Arginine-flanked tryptophan on a target strand: walking through a minibinder's substitutions

The residue that gives this site its character is a tryptophan on an exposed strand, with arginines on both sides of it. A binder here has to cover a flat aromatic surface while supplying acidic partners for the positive charge around it. The target is oxidized purine nucleoside triphosphate hydrolase from Candidatus Sungbacteria, one of the enzymes that break down damaged nucleotides. Structures and binding effects below are all computed; none was measured.

Target sequence: MHIICTNAFLVQEGFVLLGWKQRGVVTGLLNGFGGRVDFGEDTAAAARREFTQETGGAEVLDLTPKGVVTFTCEEGSTDSIAMHIFRATRLFGTPRDTPEMRGIRWRRINESLFSELPPGDQLWLPTVLEGGSVEGHIHSAEPGGRVIRHRLKLVEAVRV

The binder is a 94-residue helical minibinder. Starting design: MSDLSDEELFEEIRERLKEFVAEFERKLAEADDTRDTEDQREKLEFAREKLERPDIDAKDLYQIATNLGLIDESEFQDELEDLRAAAEKLLERQ

Predicted complex (target, then binder):
Amino acid sequence: MHIICTNAFLVQEGFVLLGWKQRGVVTGLLNGFGGRVDFGEDTAAAARREFTQETGGAEVLDLTPKGVVTFTCEEGSTDSIAMHIFRATRLFGTPRDTPEMRGIRWRRINESLFSELPPGDQLWLPTVLEGGSVEGHIHSAEPGGRVIRHRLKLVEAVRV
Amino acid sequence: MSDLSDEELFEEIRERLKEFVAEFERKLAEADDTRDTEDQREKLEFAREKLERPDIDAKDLYQIATNLGLIDESEFQDELEDLRAAAEKLLERQ
């Protein structure tokens, strides 16, 4: 099955807002906020909707698209996932845990944080958190597991 | 009853937020050293420093109130919500 989903990362002052996903394709993993794109729905609109649902009413207003990464696996799933990645910096309302996302906290962006992430995400998330973009494909042994191969184009943030 | 001027409201929110930052720093000083508590202590340091800057604005006050609400799990939620809402009013008047 081909799944289109979103993942939004809220970044402030060297911190990223993350939580432990309770449902969906990345259940049990540390992740940003997002989910499946509804039929006919704009991906940015889906990202905003999912952020609000997963945080119990908080909102992000300055989502910027940061590219698409496609995920496939050898085992554990036959789904192909196209993940539309977004970055934001302005939070409205106070996030709280929901049945979908728990342990919502600001996390310091550093190598220790990256070592907690699924191996595939370590390849692109540092670039995105700095404001860069990513496009490509990651093939893993299983969902969230060891990367077998990847082809990623990373574009660093434009310095201004 | 007369409303505070925008400048008076701004300073009231700023001073209240400083008090909350100090309180949260005291609570976290007693907490176990974990990755989470150390991240939250550093987030508080950024808030304290920003609250002392002369160029702080209403957007900053709103974000600090929001961030403090995420750190505090129970005791101060209602008060922080009031401060966040007051900062929101300043943003809407600009």

The tryptophan is Trp106, within the run Arg105, Trp106, Arg107, Arg108. Nearby are Phe15 and Glu13, the loop from Leu91 to Asp97, and a helix carrying Ser112 and Glu116. In the starting model, binder helix 2 covers the arginines, Phe15 and Glu116, while helix 3 covers Trp106 and the loop. Each mutant below is compared with the running best at that point.

1. Q40R, E42K and T66S went into the starting design together. Model output for the trio: impaired binding to the target, so the start stayed the running best. On helix 2, Gln40 had packed on Arg105 and hydrogen-bonded to the backbone of Trp106, while Glu42 had a salt bridge with Arg108. Thr66, on helix 3, had packed on Leu91. The mutant's own placement was too uncertain to read new contacts from. A likely factor is charge: two new positive side chains would face an arginine-rich strand.

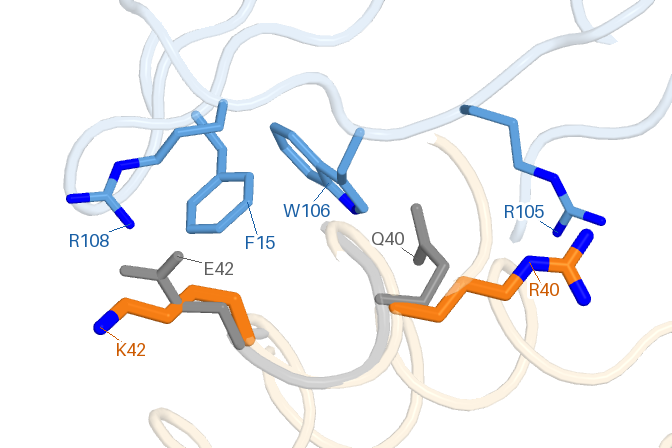
Binder substitutions Q40R and E42K, old side chains gray and new ones orange, laid onto the earlier design's pose beside target residues Phe15, Arg105, Trp106 and Arg108 in blue. The close-ups each come from a single predicted structure, whose polar contacts are dashed; only those that persist from model to model count as bonds in the text.

2. The next mutant combined E42D, K59E and T66Y. When these are introduced into the running best, predicted binding to the target declines, and they were dropped. Glu42 had paired with Arg108 and packed on Phe15; Lys59, on helix 3, had only grazed Arg90; Thr66 had packed on Leu91. No reliable new contacts were modelled. Asp keeps the negative charge of Glu but is shorter, so it may have reached Arg108 less well. The three effects can't be separated.

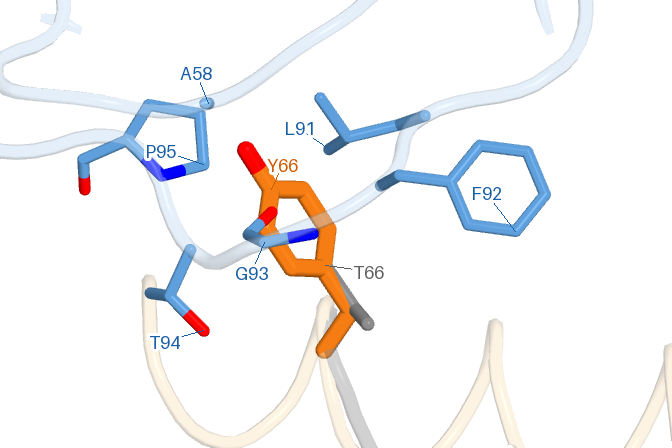
Binder substitution T66Y laid onto the earlier design's pose, near target residues Ala58, Leu91, Phe92, Gly93, Thr94 and Pro95.

3. Here the substitutions were E23A on helix 1 and L70I on helix 3. What the pair produces, where the target is concerned, is much tighter predicted binding, and it became the running best. Residue 23 had no steady target contact before or after. Residue 70 packed on Pro95 and Trp106 both as Leu and as Ile, though its backbone hydrogen bond to Arg105 was no longer seen. The contacts don't account for so large a gain, and the pair was never split.

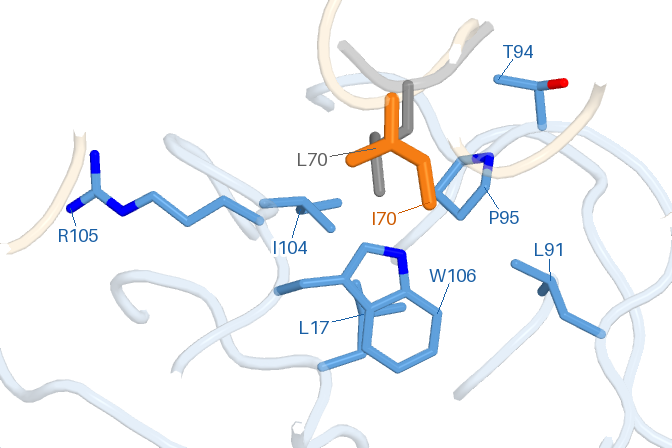
Binder substitution L70I near target residues Leu17, Leu91, Thr94, Pro95, Ile104, Arg105 and Trp106.

4. K43I, I70F and E81Y were then added to that design. The variant is annotated as strongly affinity-lowering, by prediction, and was not kept. Lys43, on helix 2, had a salt bridge with Glu13 and packed on Phe15 and Trp106; Ile70 packed on Pro95 and Trp106; Glu81, on helix 4, lay at the edge of Arg96. The new contacts could not be modelled with confidence. One plausible contributor is the lost charge pairing with Glu13, since Ile is neutral.

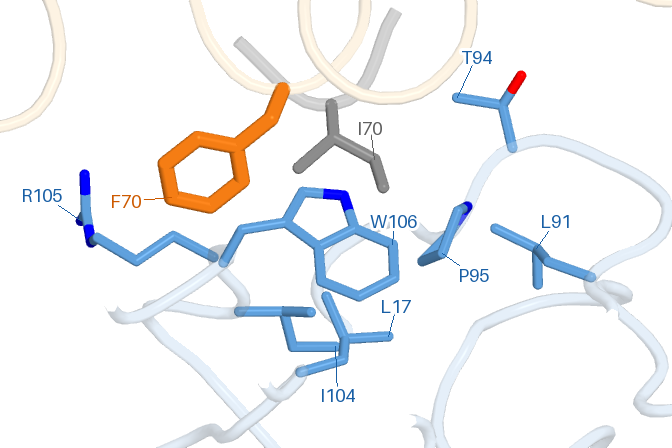
Binder substitution I70F near target residues Leu17, Leu91, Thr94, Pro95, Ile104, Arg105 and Trp106.

5. The next set was K27E, T66S and I70L, the last of which restores the starting residue. The predicted binding call against the target is a large loss, so the running best stood. Lys27, on helix 1, had no steady target contact, Thr66 packed on Leu91, and Ile70 packed on Pro95 and Trp106. The new pose was unreliable. Leu and Ile are equally greasy and the same size, so polarity can't explain the result; at most, the shape of the side chain at 70 may matter.

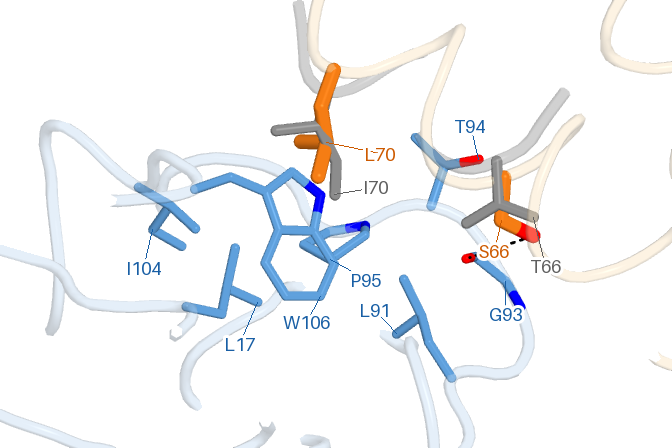
Binder substitutions T66S and I70L near target residues Leu17, Leu91, Gly93, Thr94, Pro95, Ile104 and Trp106.

6. Y62H on helix 3 was paired with Q77R on helix 4. This variant showed reduced predicted binding to the target and was set aside. Tyr62 had packed on Phe92 and hydrogen-bonded to the backbone of Gly93; His62 kept the packing but not the hydrogen bond. Arg77 gained packing on Arg96, at the price of putting like charges together. Gln63 also lost its hydrogen bond to the backbone of Leu91. The lost hydrogen bonds probably contributed, but the pair doesn't show which substitution did the harm.

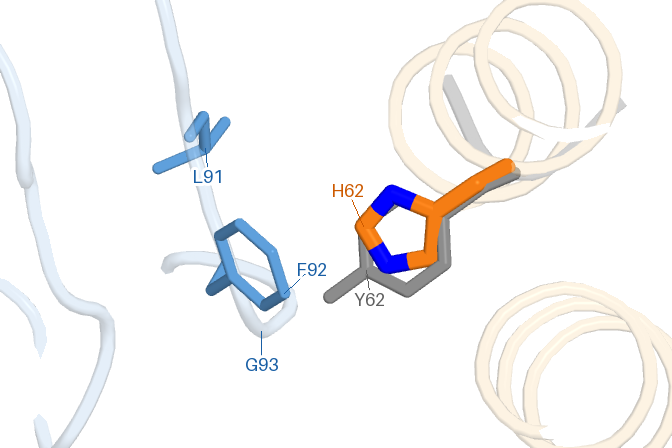
Binder substitution Y62H near target residues Leu91, Phe92 and Gly93.

7. Q40E and F46W both sit on helix 2. Model output for the pair: severely impaired binding to the target, so neither was carried forward. Gln40 had hydrogen-bonded to the backbone of Trp106, and Phe46 had packed on Phe15. No trustworthy new contacts came out of the model. Trp is larger than Phe, so it may have been hard to fit against Phe15, though Q40E could equally be responsible.

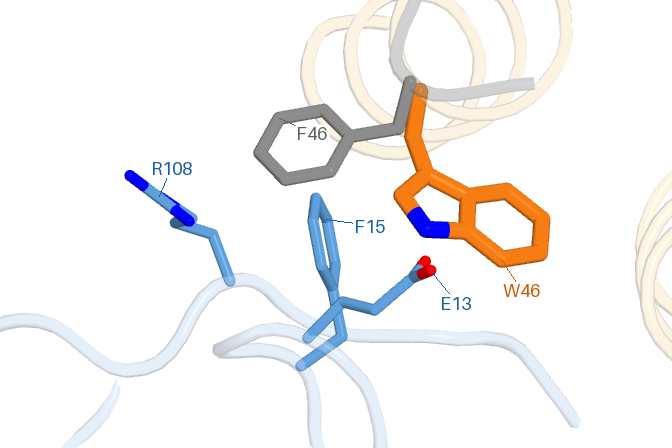
Binder substitution F46W laid onto the earlier design's pose, near target residues Glu13, Phe15 and Arg108.

8. K43Y, F46I and K50M changed three helix 2 positions at once. When they are introduced into the running best, predicted binding to the target declines sharply, and the running best was unchanged. Lys43 and Lys50 had each formed a salt bridge with Glu13, and Phe46 had packed on Phe15. The mutant's contacts were not resolved. Losing both positive partners of Glu13 together is a reasonable suspect, since neither Tyr nor Met carries a charge.

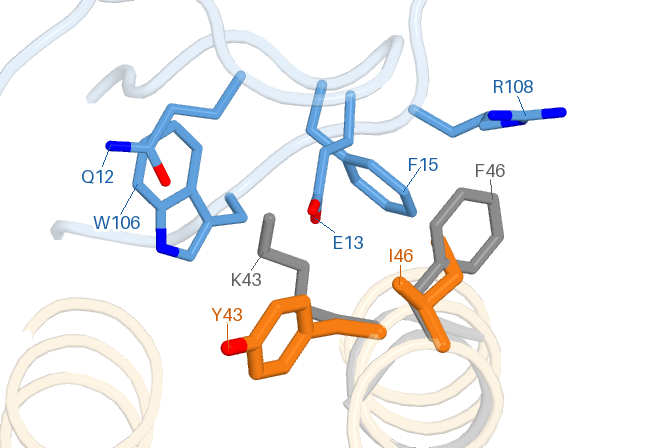
Binder substitutions K43Y and F46I laid onto the earlier design's pose, near target residues Gln12, Glu13, Phe15, Trp106 and Arg108.

9. R35K on helix 2 came with I70R on helix 3. What the two produce, where the target is concerned, is much weaker predicted binding, and they were rejected. Arg35 had a salt bridge with Glu116 and a hydrogen bond to Ser112; Ile70 had packed on Pro95 and Trp106. The new arrangement was not modelled reliably. Arg70 would put a charge where a greasy side chain had sat, which probably hurt, but R35K may have added to the loss.

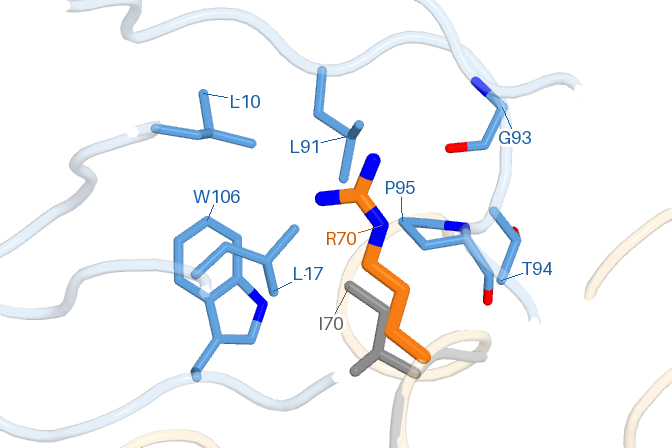
Binder substitution I70R laid onto the earlier design's pose, near target residues Leu10, Leu17, Leu91, Gly93, Thr94, Pro95 and Trp106.

10. E42Y and K43Y placed two tyrosines side by side on helix 2. The variant is annotated as affinity-lowering, again a prediction, and was not adopted. Tyr42 kept a hydrogen bond to Arg108 and packed on it, but lost the salt bridge and the contact with Phe15. Tyr43 packed on Phe15 but lost Glu13 and Trp106. Asp39 also stopped packing on Arg107. Swapping two charged partners for neutral rings likely cost more than the rings returned.

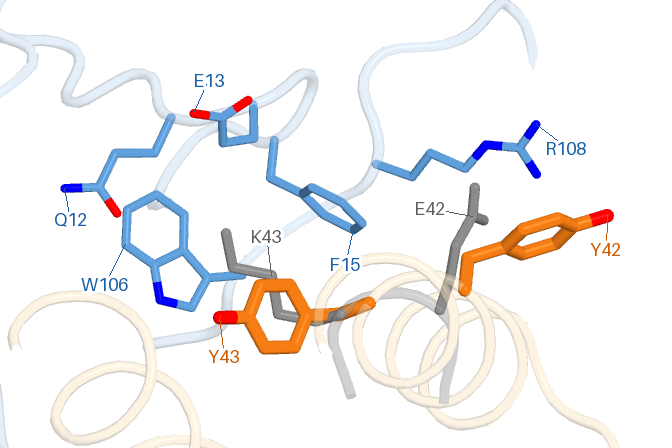
Binder substitutions E42Y and K43Y near target residues Gln12, Glu13, Phe15, Trp106 and Arg108.

11. K43M and F46V on helix 2 were combined with Q77R on helix 4. The predicted binding call against the target is a gain, and all three joined the running best. Met43 gave up the salt bridge with Glu13 but still packed on Phe15 and Trp106. Val46 packed on Glu13 instead of Phe15, and Arg77 packed on Arg96 despite the like charge. Met is flexible and greasy, which may suit the two aromatics, with Lys50 still available to Glu13. No single substitution can claim the gain.

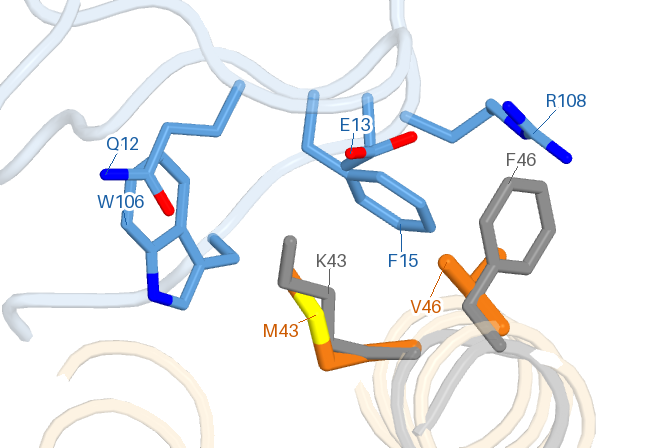
Binder substitutions K43M and F46V near target residues Gln12, Glu13, Phe15, Trp106 and Arg108.

12. R35A, T66V and E81R came next. This variant showed reduced predicted binding to the target, so the running best was retained. Ala35 lost the salt bridge with Glu116 and the hydrogen bond to Ser112. Val66 still packed on Leu91, trading Thr94 for Gly93. Glu81 had been paired with Arg96; Arg81 made no steady contact, and Arg77 lost its packing on Arg96. Two lost salt bridges offer a simple explanation, though their shares are unknown.

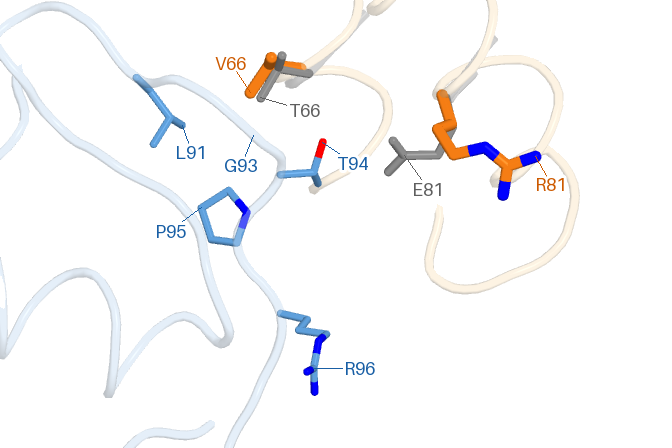
Binder substitutions T66V and E81R near target residues Leu91, Gly93, Thr94, Pro95 and Arg96.

13. T66S, E81D and E88G were introduced together, the last two on helix 4. Model output for the trio: improved binding to the target, and it became the running best. Ser66 gave up packing on Leu91 and Thr94 for a hydrogen bond to the backbone of Gly93. Asp81 kept the salt bridge with Arg96. Residue 88 had no steady target contact either way, and Arg84 now packed on Gly93. The new hydrogen bond may have helped, but the substitutions were not tested apart.

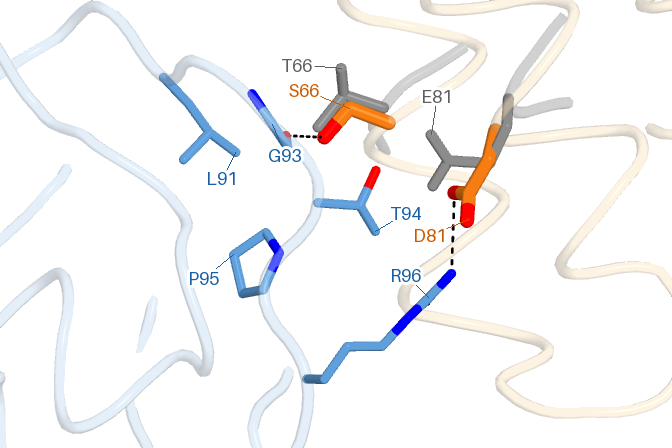
Binder substitutions T66S and E81D near target residues Leu91, Gly93, Thr94, Pro95 and Arg96.

14. E19V, E38R and G69A were added on helices 1, 2 and 3. When they are introduced into the running best, predicted binding to the target declines, and they were discarded. Residues 19 and 38 had no steady target contact in either version. Gly69 had made a backbone hydrogen bond to Arg96; Ala69 packed on Thr94 instead. Ile70's backbone hydrogen bond to Arg105 and Asp81's salt bridge with Arg96 also went, outweighing new hydrogen bonds from Arg35 and Ser66. The added methyl may have disturbed a close approach.

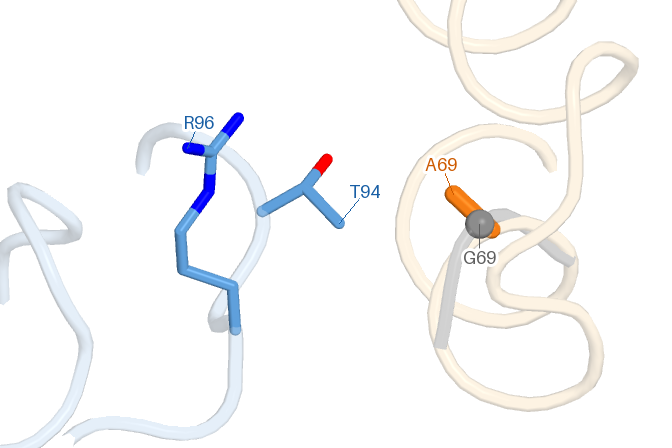
Binder substitution G69A near target residues Thr94 and Arg96.

15. Y62H returned, now with I71V on helix 3 and R93N on helix 4. What this set produces, where the target is concerned, is much weaker predicted binding, so the running best held. His62 only grazed Leu91 and Phe92, and the hydrogen bond to the backbone of Gly93 was gone. Residue 71 stayed at the fringe of Arg105, and residue 93 made no steady contact before or after. Gln40 gained packing on Arg105, which evidently did not compensate. The smaller His ring probably covers Phe92 less well.

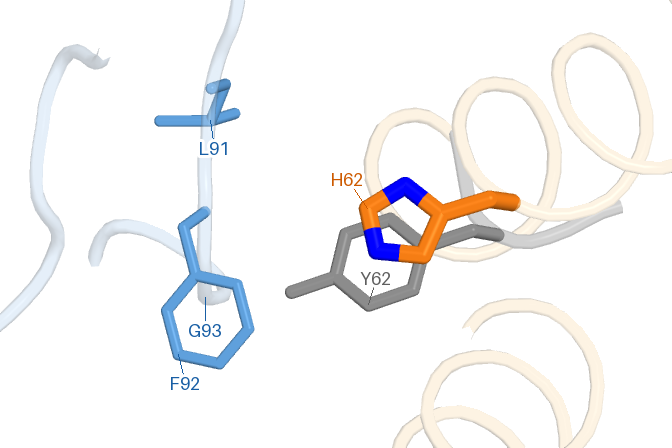
Binder substitution Y62H near target residues Leu91, Phe92 and Gly93.

16. T37V on helix 2 was combined with Y62H and G69A on helix 3. The variant is annotated as strongly affinity-lowering by the same kind of prediction, and was not kept. Residue 37 had no steady target contact. His62 packed on Phe92 without the hydrogen bond to Gly93's backbone, Ala69 lost the backbone hydrogen bond to Arg96, and Gln63 no longer packed on Gln12. Fewer polar contacts with the loop are the likeliest reason, shared between positions 62 and 69.

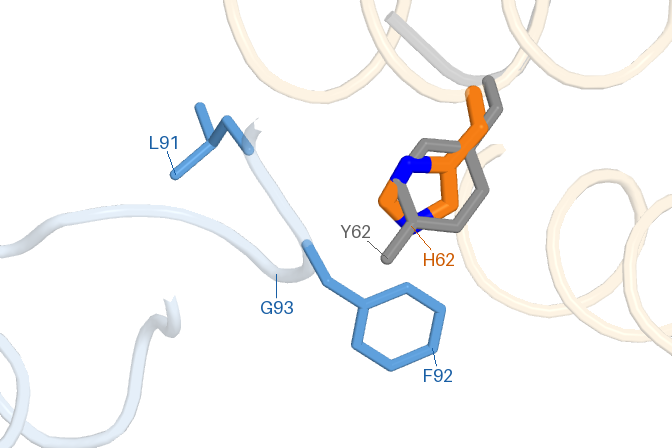
Binder substitution Y62H near target residues Leu91, Phe92 and Gly93.

The overall best is therefore the mutant from paragraph 13, predicted to bind far better than the start. It carries E23A, K43M, F46V, T66S, L70I, Q77R, E81D and E88G.

Final design: MSDLSDEELFEEIRERLKEFVAAFERKLAEADDTRDTEDQREMLEVAREKLERPDIDAKDLYQIASNLGIIDESEFRDELDDLRAAAGKLLERQ

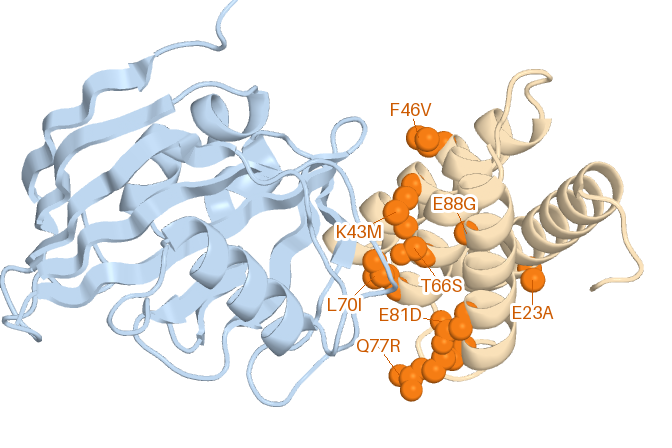
The whole final complex, target pale blue and binder pale orange, with the side chains that differ from the start shown as orange spheres.

What does this target want from a binder? The predictions favor acids facing its arginines: Glu42 for Arg108, Asp36 for Arg107, Glu73 for Arg105 and Asp81 for Arg96. Lys, Asp and Tyr at 42 all came in losing sets, as did Tyr and Arg at 81. Arg35 suits Glu116, and both Lys and Ala there accompanied losses. Lys50 is the remaining partner for Glu13.

Around the aromatics, the predictions favor Ile at 70, against Pro95 and Trp106; sets with Phe, Leu or Arg there lost to it. Met at 43 came with a gain, while Ile and Tyr did not. Val at 46 was also part of a gain, whereas Trp and Ile appeared in losing sets. Along the loop, Tyr62 is the most consistent signal, since His lost in three different combinations. Gly69 looks worth keeping, and Ser66 is acceptable in the final context, although it also appeared in losing sets.

What to avoid is extra positive charge against the arginine strand, and loss of the polar contacts to the loop. Arg77 is a caution against applying the charge rule too rigidly: it sits beside Arg96, yet appeared in both a losing and a winning set. Most substitutions were tested in company, so these are leanings, and single-substitution versions would be the natural next check.